# Changing a nanobody against an Acinetobacter NlpC/P60 protein

The target is an NlpC/P60 domain-containing protein from Acinetobacter.

Target sequence: MSEFNLQLLSLFEKHYDVQNYHCVHFVIDAAKYLFNKDYSKNFIGLTASLNDAIQTSRKTVIRNKHIKEPKNGCIVLMTSLTGSNHVGLFYGRKVLHLSETGTQYLSINCLKQFYTRFRYYEPLAHL

Starting nanobody sequence: QVQLVESGGGLVQPGGSLRLSCAASGFTDDIVAMYWVRQAPGKGPEWLSHMVVFTGITKYTDSVKGRFTISRDNAKNTLYLQMNSLKPDDTAVYYCVALDLYGRPTEYWGQGTQVTVSS

Here is the predicted structure of the unmutated complex.
Amino acid sequence: MSEFNLQLLSLFEKHYDVQNYHCVHFVIDAAKYLFNKDYSKNFIGLTASLNDAIQTSRKTVIRNKHIKEPKNGCIVLMTSLTGSNHVGLFYGRKVLHLSETGTQYLSINCLKQFYTRFRYYEPLAHL
Amino acid sequence: QVQLVESGGGLVQPGGSLRLSCAASGFTDDIVAMYWVRQAPGKGPEWLSHMVVFTGITKYTDSVKGRFTISRDNAKNTLYLQMNSLKPDDTAVYYCVALDLYGRPTEYWGQGTQVTVSS
């Protein structure tokens, strides 16, 4: 249906809204459209606040395998210079994520200008 | 810069088949999806099918599911739309579109190819 195709286009034009649509919502939607995967349960404990969502990421450890190198479809947890946590989706050779300035698709090397710590999680399929 | 050129359109009888091609040049690693859109006279654009470039995952709108098949030849950098069991309602200009995520999300459109289904 044309609305489905418009939803794919609109996914990459989403605006960051800490209460209604932030980086976690974007990763869930992107994984659905790019990988046919439902990552919603891999972020159990999510709240309206981005800080609360990141701080509950320890509850997601039992639902995700920590990996040393990024792989397509993995969740990328990125920590900024100020200590704020953000998540992205590794697709191709770059990280797809939603920031306050919009959708970004940047390499890990490029992202190291803005983030000091990177962790990679392979979502467990049984969640 | 990405350039897209469609071909393979034409006049065909109801029940017939056509294969559309979309030759891409300037394709980059930042192209995440390619898709087919058609526009019939007096109607707005209709998204038919897309393919996620890296994973190969395909999706179809209900009106063409089972009749149309999207495919891609990576070696030739060419997207295809195999159209079977064509109906007069399939008469439209067909566009190939590529979604580029470098910087801001951007769509590159081809010039289109006319498909006419009539007796």

Nothing here is measured: every structure and every effect on binding is a model's prediction.

## 1. T55→S

How is binding affected by T55→S in the nanobody's CDR2? Negatively, the model predicts, so the parent sequence stays. The threonine hydrogen-bonds to the backbone of target L34 and rests against target F35. Serine keeps the hydroxyl but lacks the methyl group, which may matter in this sequence context. The design cannot be placed reliably on the target, so that remains a guess.

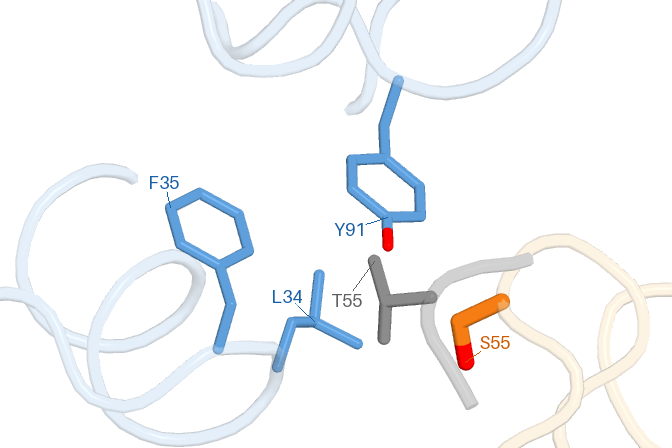
T55→S, with the old side chain in gray, the new one in orange and target residues L34, F35 and Y91 in blue. The close-ups each come from a single predicted structure, whose polar contacts are dashed; a bond that most other predictions lack is treated as absent in the text.

## 2. E107→M

Would swapping the parent sequence for the E107→M design improve our hit? No, it is predicted to be a lateral move, and is not kept. This CDR3 position lies against L9 on a target helix, as either glutamate or methionine. Trading the charge for a nonpolar side chain seems to make little difference.

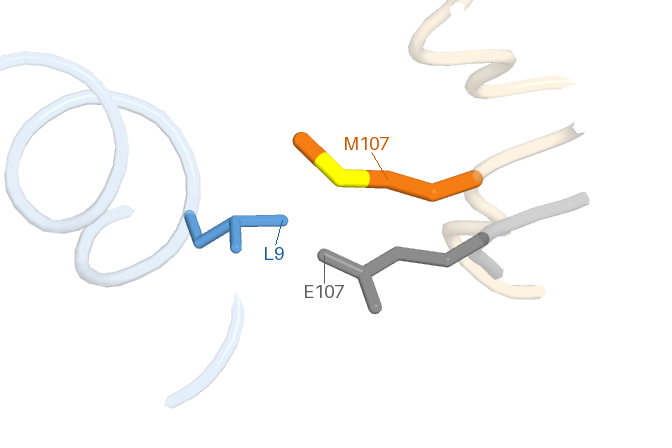
E107→M beside target L9.

## 3. V32→I and E107→L

What is the verdict on V32→I with E107→L? Very favourable: predicted binding rises sharply, and this becomes the parent sequence.

In CDR1, isoleucine keeps valine's packing and backbone hydrogen bond with target Y91 and, being one carbon larger, also reaches target F12. The new CDR3 leucine only grazes target L9, and nanobody D30 stops leaning on target Y105. A fuller fit between the aromatic rings is a plausible cause, though neither change is tested alone.

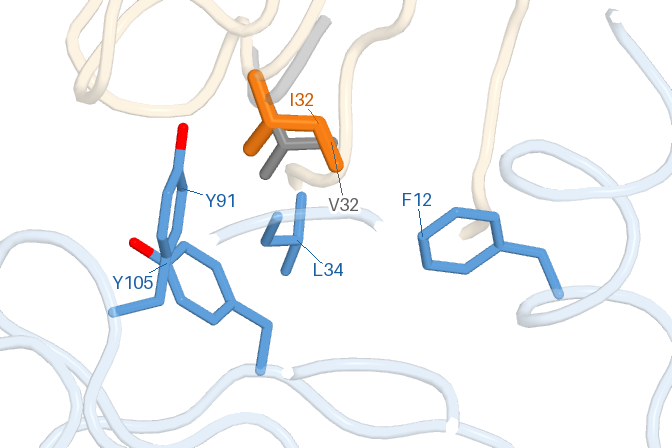
V32→I among target F12, L34, Y91 and Y105.

## 4. V52→D and P105→H

How do V52→D and P105→H affect binding? Very negatively, by prediction, and both are dropped. In the parent sequence, V52 in CDR2 sits against target L34 and Y91, while P105 in CDR3 meets target F12. The new design yields no trustworthy complex. Burying aspartate's charge among nonpolar groups is probably costly, but the larger, more polar histidine could also contribute.

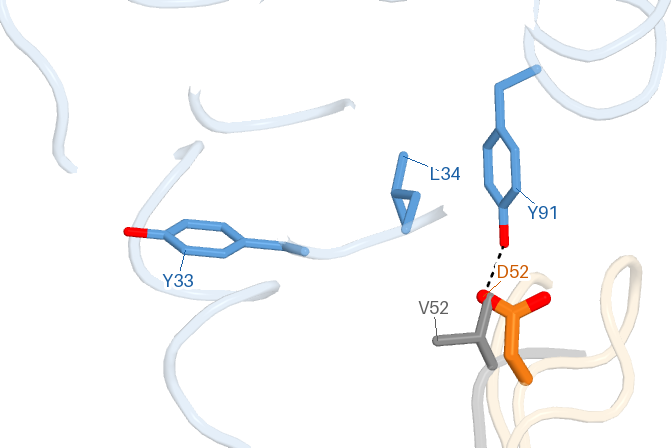
V52→D near target Y33, L34 and Y91.

## 5. V52→P

Would a design carrying V52→P improve on the parent sequence? Yes, the model sees an improvement, and the change is carried forward.

Proline still touches target L34 but gives up target Y91. The gains appear elsewhere: nanobody V53 makes a backbone hydrogen bond to target Y91, nanobody I32 reaches target Y105, and nanobody D29 forms a salt bridge with target R93. Nanobody Y35 eases off target L9. Proline restricts the backbone, so it may hold CDR2 in a shape that suits this surface.

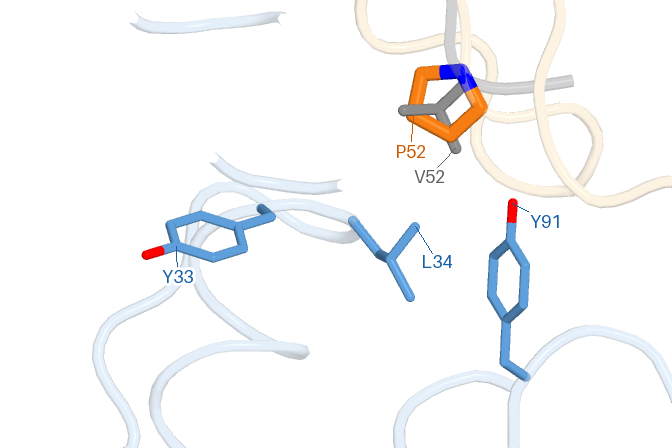
V52→P near target Y33, L34 and Y91.

## 6. D29→P and L101→I

What verdict do D29→P and L101→I earn? Unfavourable: modelled binding goes down, and the parent sequence stands.

Proline in CDR1 removes the salt bridge to target R93 and only brushes target Y105. In CDR3, isoleucine meets target F12 and Y105, as leucine does. Hydrogen bonds also shift: those to target Y91 and L34 pass from nanobody I32 and T55 to nanobody T55 and I57, respectively. The lost charge pair or this rearrangement could explain the decline.

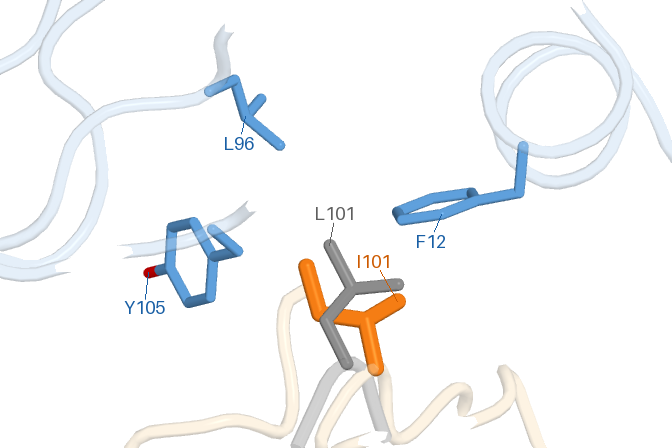
L101→I with target F12, L96 and Y105.

## 7. P52→L and F54→R

What happens to binding with P52→L and F54→R? It is predicted to fall steeply, so neither is kept. In the parent's CDR2, P52 touches target L34, while F54 lies on target Y91 and G92 and makes backbone hydrogen bonds to target N72 and Y91. The model finds no convincing placement for the new design. Leucine may crowd or loosen the loop, and arginine puts a flexible, charged chain where a flat ring sits.

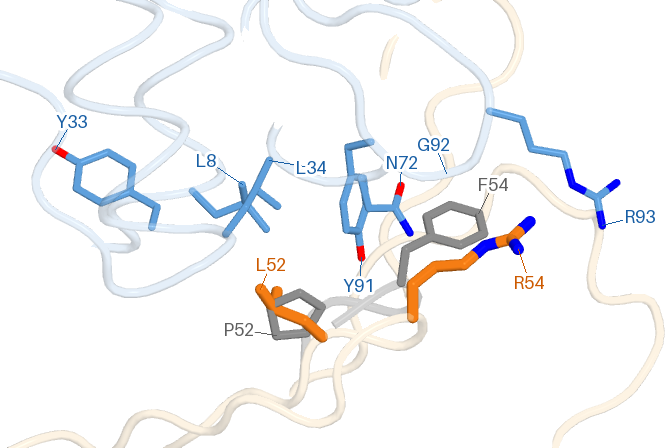
F54→R and P52→L with target L8, Y33, L34, N72, Y91, G92 and R93.

## 8. T55→S on the current parent

Would adding T55→S to the current parent sequence improve our hit? No, the predicted move is sideways, and threonine stays.

Serine loses threonine's hydrogen bond to target L34 and its packing on target F35 and Y91. However, it makes a backbone hydrogen bond to that tyrosine, and nanobody I57 now pairs backbone to backbone with target L34. These may compensate. The same change hurts in design 1, so its cost appears to depend on the surrounding sequence.

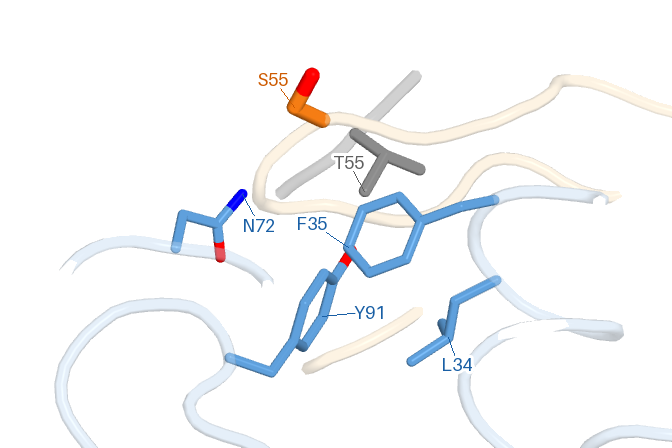
T55→S with target L34, F35, N72 and Y91.

## 9. Y35→F and F54→T

How should we judge the nanobody changes Y35→F and F54→T? Unfavourably: computed binding drops, and both are discarded. Without its hydroxyl, the CDR1 ring settles against target L8 and L9, though nanobody L99 loses target L8. Threonine at 54 holds on to target Y91 but lets go of target N72 and G92. That smaller footprint may outweigh any gain at the helix.

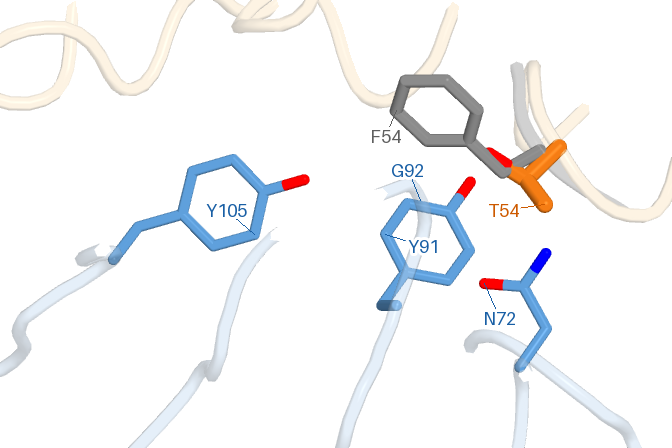
F54→T with target N72, Y91, G92 and Y105.

## 10. A33→V

How is binding affected by A33→V? It isn't, really, according to the model, and the parent sequence is retained. Valine turns alanine's glancing touch on target L8 into closer packing from CDR1. Meanwhile nanobody L99 loses that same leucine, and nanobody D29 loses its salt bridge to target R93. The gain and losses may cancel.

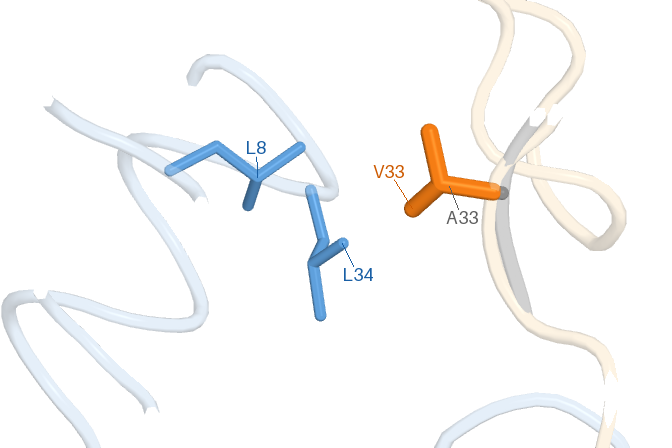
A33→V beside target L8 and L34.

## 11. I32→T and F54→L

Would switching to I32→T and F54→L improve the nanobody? No, it is a large predicted setback, and the parent sequence stays. Nanobody I32 nestles among target F12, Y91 and Y105, an aromatic patch that probably suits a smaller, polar threonine poorly. Leucine at 54 is still hydrophobic but has no flat face to lay on target Y91 and G92. With no dependable complex and two changes at once, either could be responsible.

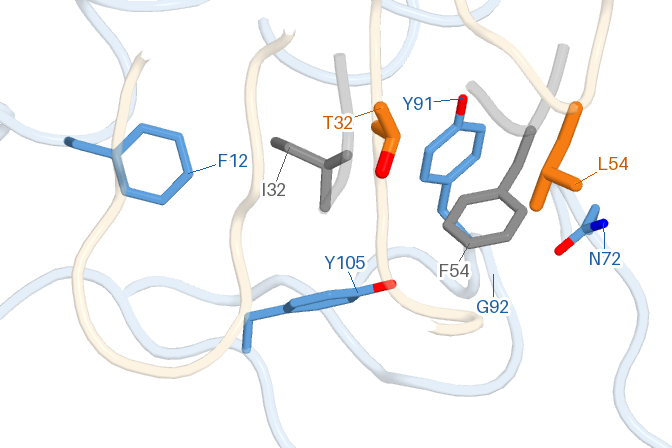
F54→L and I32→T with target F12, N72, Y91, G92 and Y105.

## 12. P52→L and F54→Q

What is the verdict on P52→L with F54→Q? Strongly unfavourable: expected binding plunges, and neither is adopted. As in design 7, CDR2 loses both the proline beside target L34 and the ring over target Y91 and G92, and the model cannot settle on a binding mode. Glutamine is neutral, so arginine's charge cannot explain both results. The shared leucine, the missing ring or both are likelier causes.

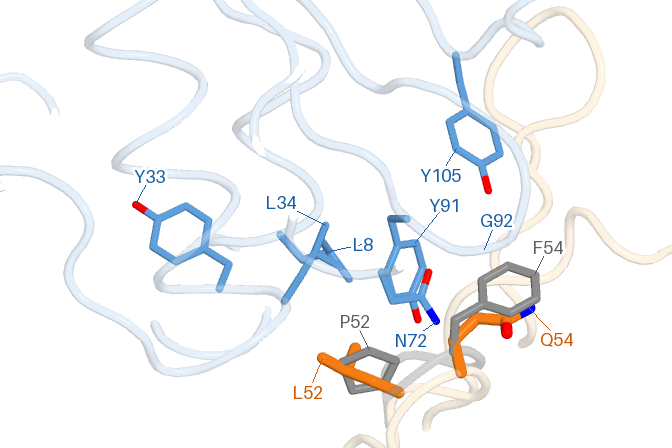
F54→Q and P52→L with target L8, Y33, L34, N72, Y91, G92 and Y105.

## 13. A33→V and H50→V

How does binding respond to A33→V with H50→V? Positively, in the prediction, and this becomes the parent sequence.

In CDR2, histidine touches target F4 and L8, whereas the smaller valine touches only F4. Nanobody V33 takes up target L8, and nanobody D30 regains target Y105, although nanobody L99 leaves target L8 and L9. Since A33→V alone is neutral on the same parent, H50→V appears to make the difference, by itself or in partnership. Two compact nonpolar side chains may fit this hydrophobic helix face better.

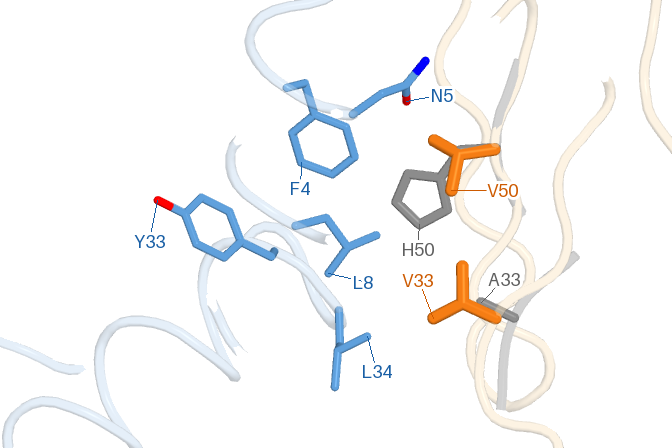
H50→V and A33→V with target F4, N5, L8, Y33 and L34.

## 14. F54→V and L101→F

Would trading the parent sequence for F54→V with L101→F help? No, the model predicts a setback, so both are left behind. Valine still meets target N72, Y91 and G92, but loses the backbone hydrogen bond to that asparagine. The new CDR3 phenylalanine keeps target F12 and Y105 and extends to target T103 and Q104, while nanobody D30 slips off target Y105. The wider reach may fail to offset the loss at 54, or the bulkier ring may itself fit awkwardly.

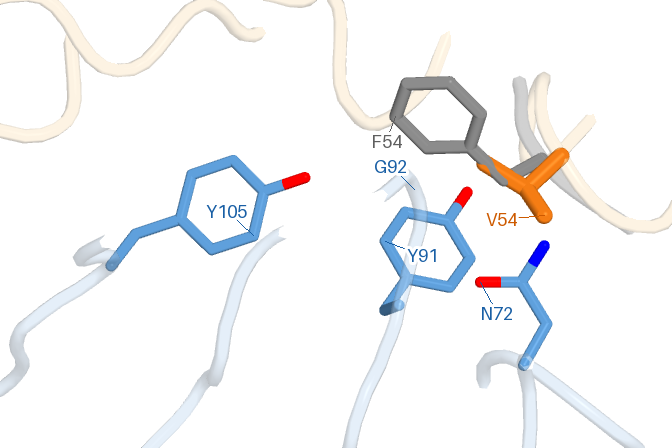
F54→V with target N72, Y91, G92 and Y105.

## 15. F54→Y

What verdict does F54→Y get? Neutral: predicted binding is flat, and phenylalanine stays. Tyrosine reproduces the backbone hydrogen bonds to target N72 and Y91 and the packing on target Y91 and G92, though nanobody D30 again loses target Y105. The ring seems to do the same job with or without a hydroxyl.

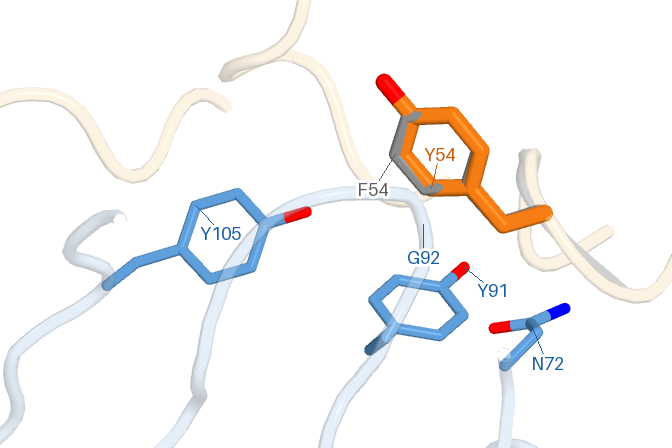
F54→Y with target N72, Y91, G92 and Y105.

## The best design

Design 13 is the best overall, carrying V32→I, A33→V, H50→V, V52→P and E107→L. It is predicted to bind far better than the starting nanobody, with moderate confidence in the modelled interface.

Its sequence: QVQLVESGGGLVQPGGSLRLSCAASGFTDDIIVMYWVRQAPGKGPEWLSVMPVFTGITKYTDSVKGRFTISRDNAKNTLYLQMNSLKPDDTAVYYCVALDLYGRPTLYWGQGTQVTVSS

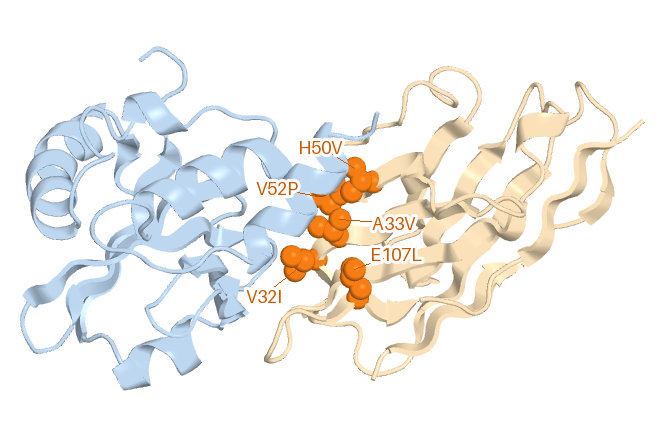
The whole final complex, with the target in pale blue, the nanobody in pale orange and the side chains that differ from the start as orange spheres.

## What this target wants

The predictions favour a largely hydrophobic surface, supported by backbone hydrogen bonds around target Y91. In CDR1 they favour isoleucine at 32, spanning target F12, Y91 and Y105, with nanobody D30 pairing with target K94 nearby. Compact valines at nanobody 33 and 50 suit target L8 and F4. In CDR3, nonpolar L99, L101 and P105 cover target F12, while position 107 seems less demanding.

In CDR2, the predictions favour proline at 52 against target L34, and phenylalanine or tyrosine at 54 over target Y91 and G92. Threonine is a safer choice than serine at 55.

They argue against aspartate or leucine at nanobody 52, a non-aromatic residue at 54 and threonine at 32. Each of these warnings comes from paired changes, so none is established for a single residue.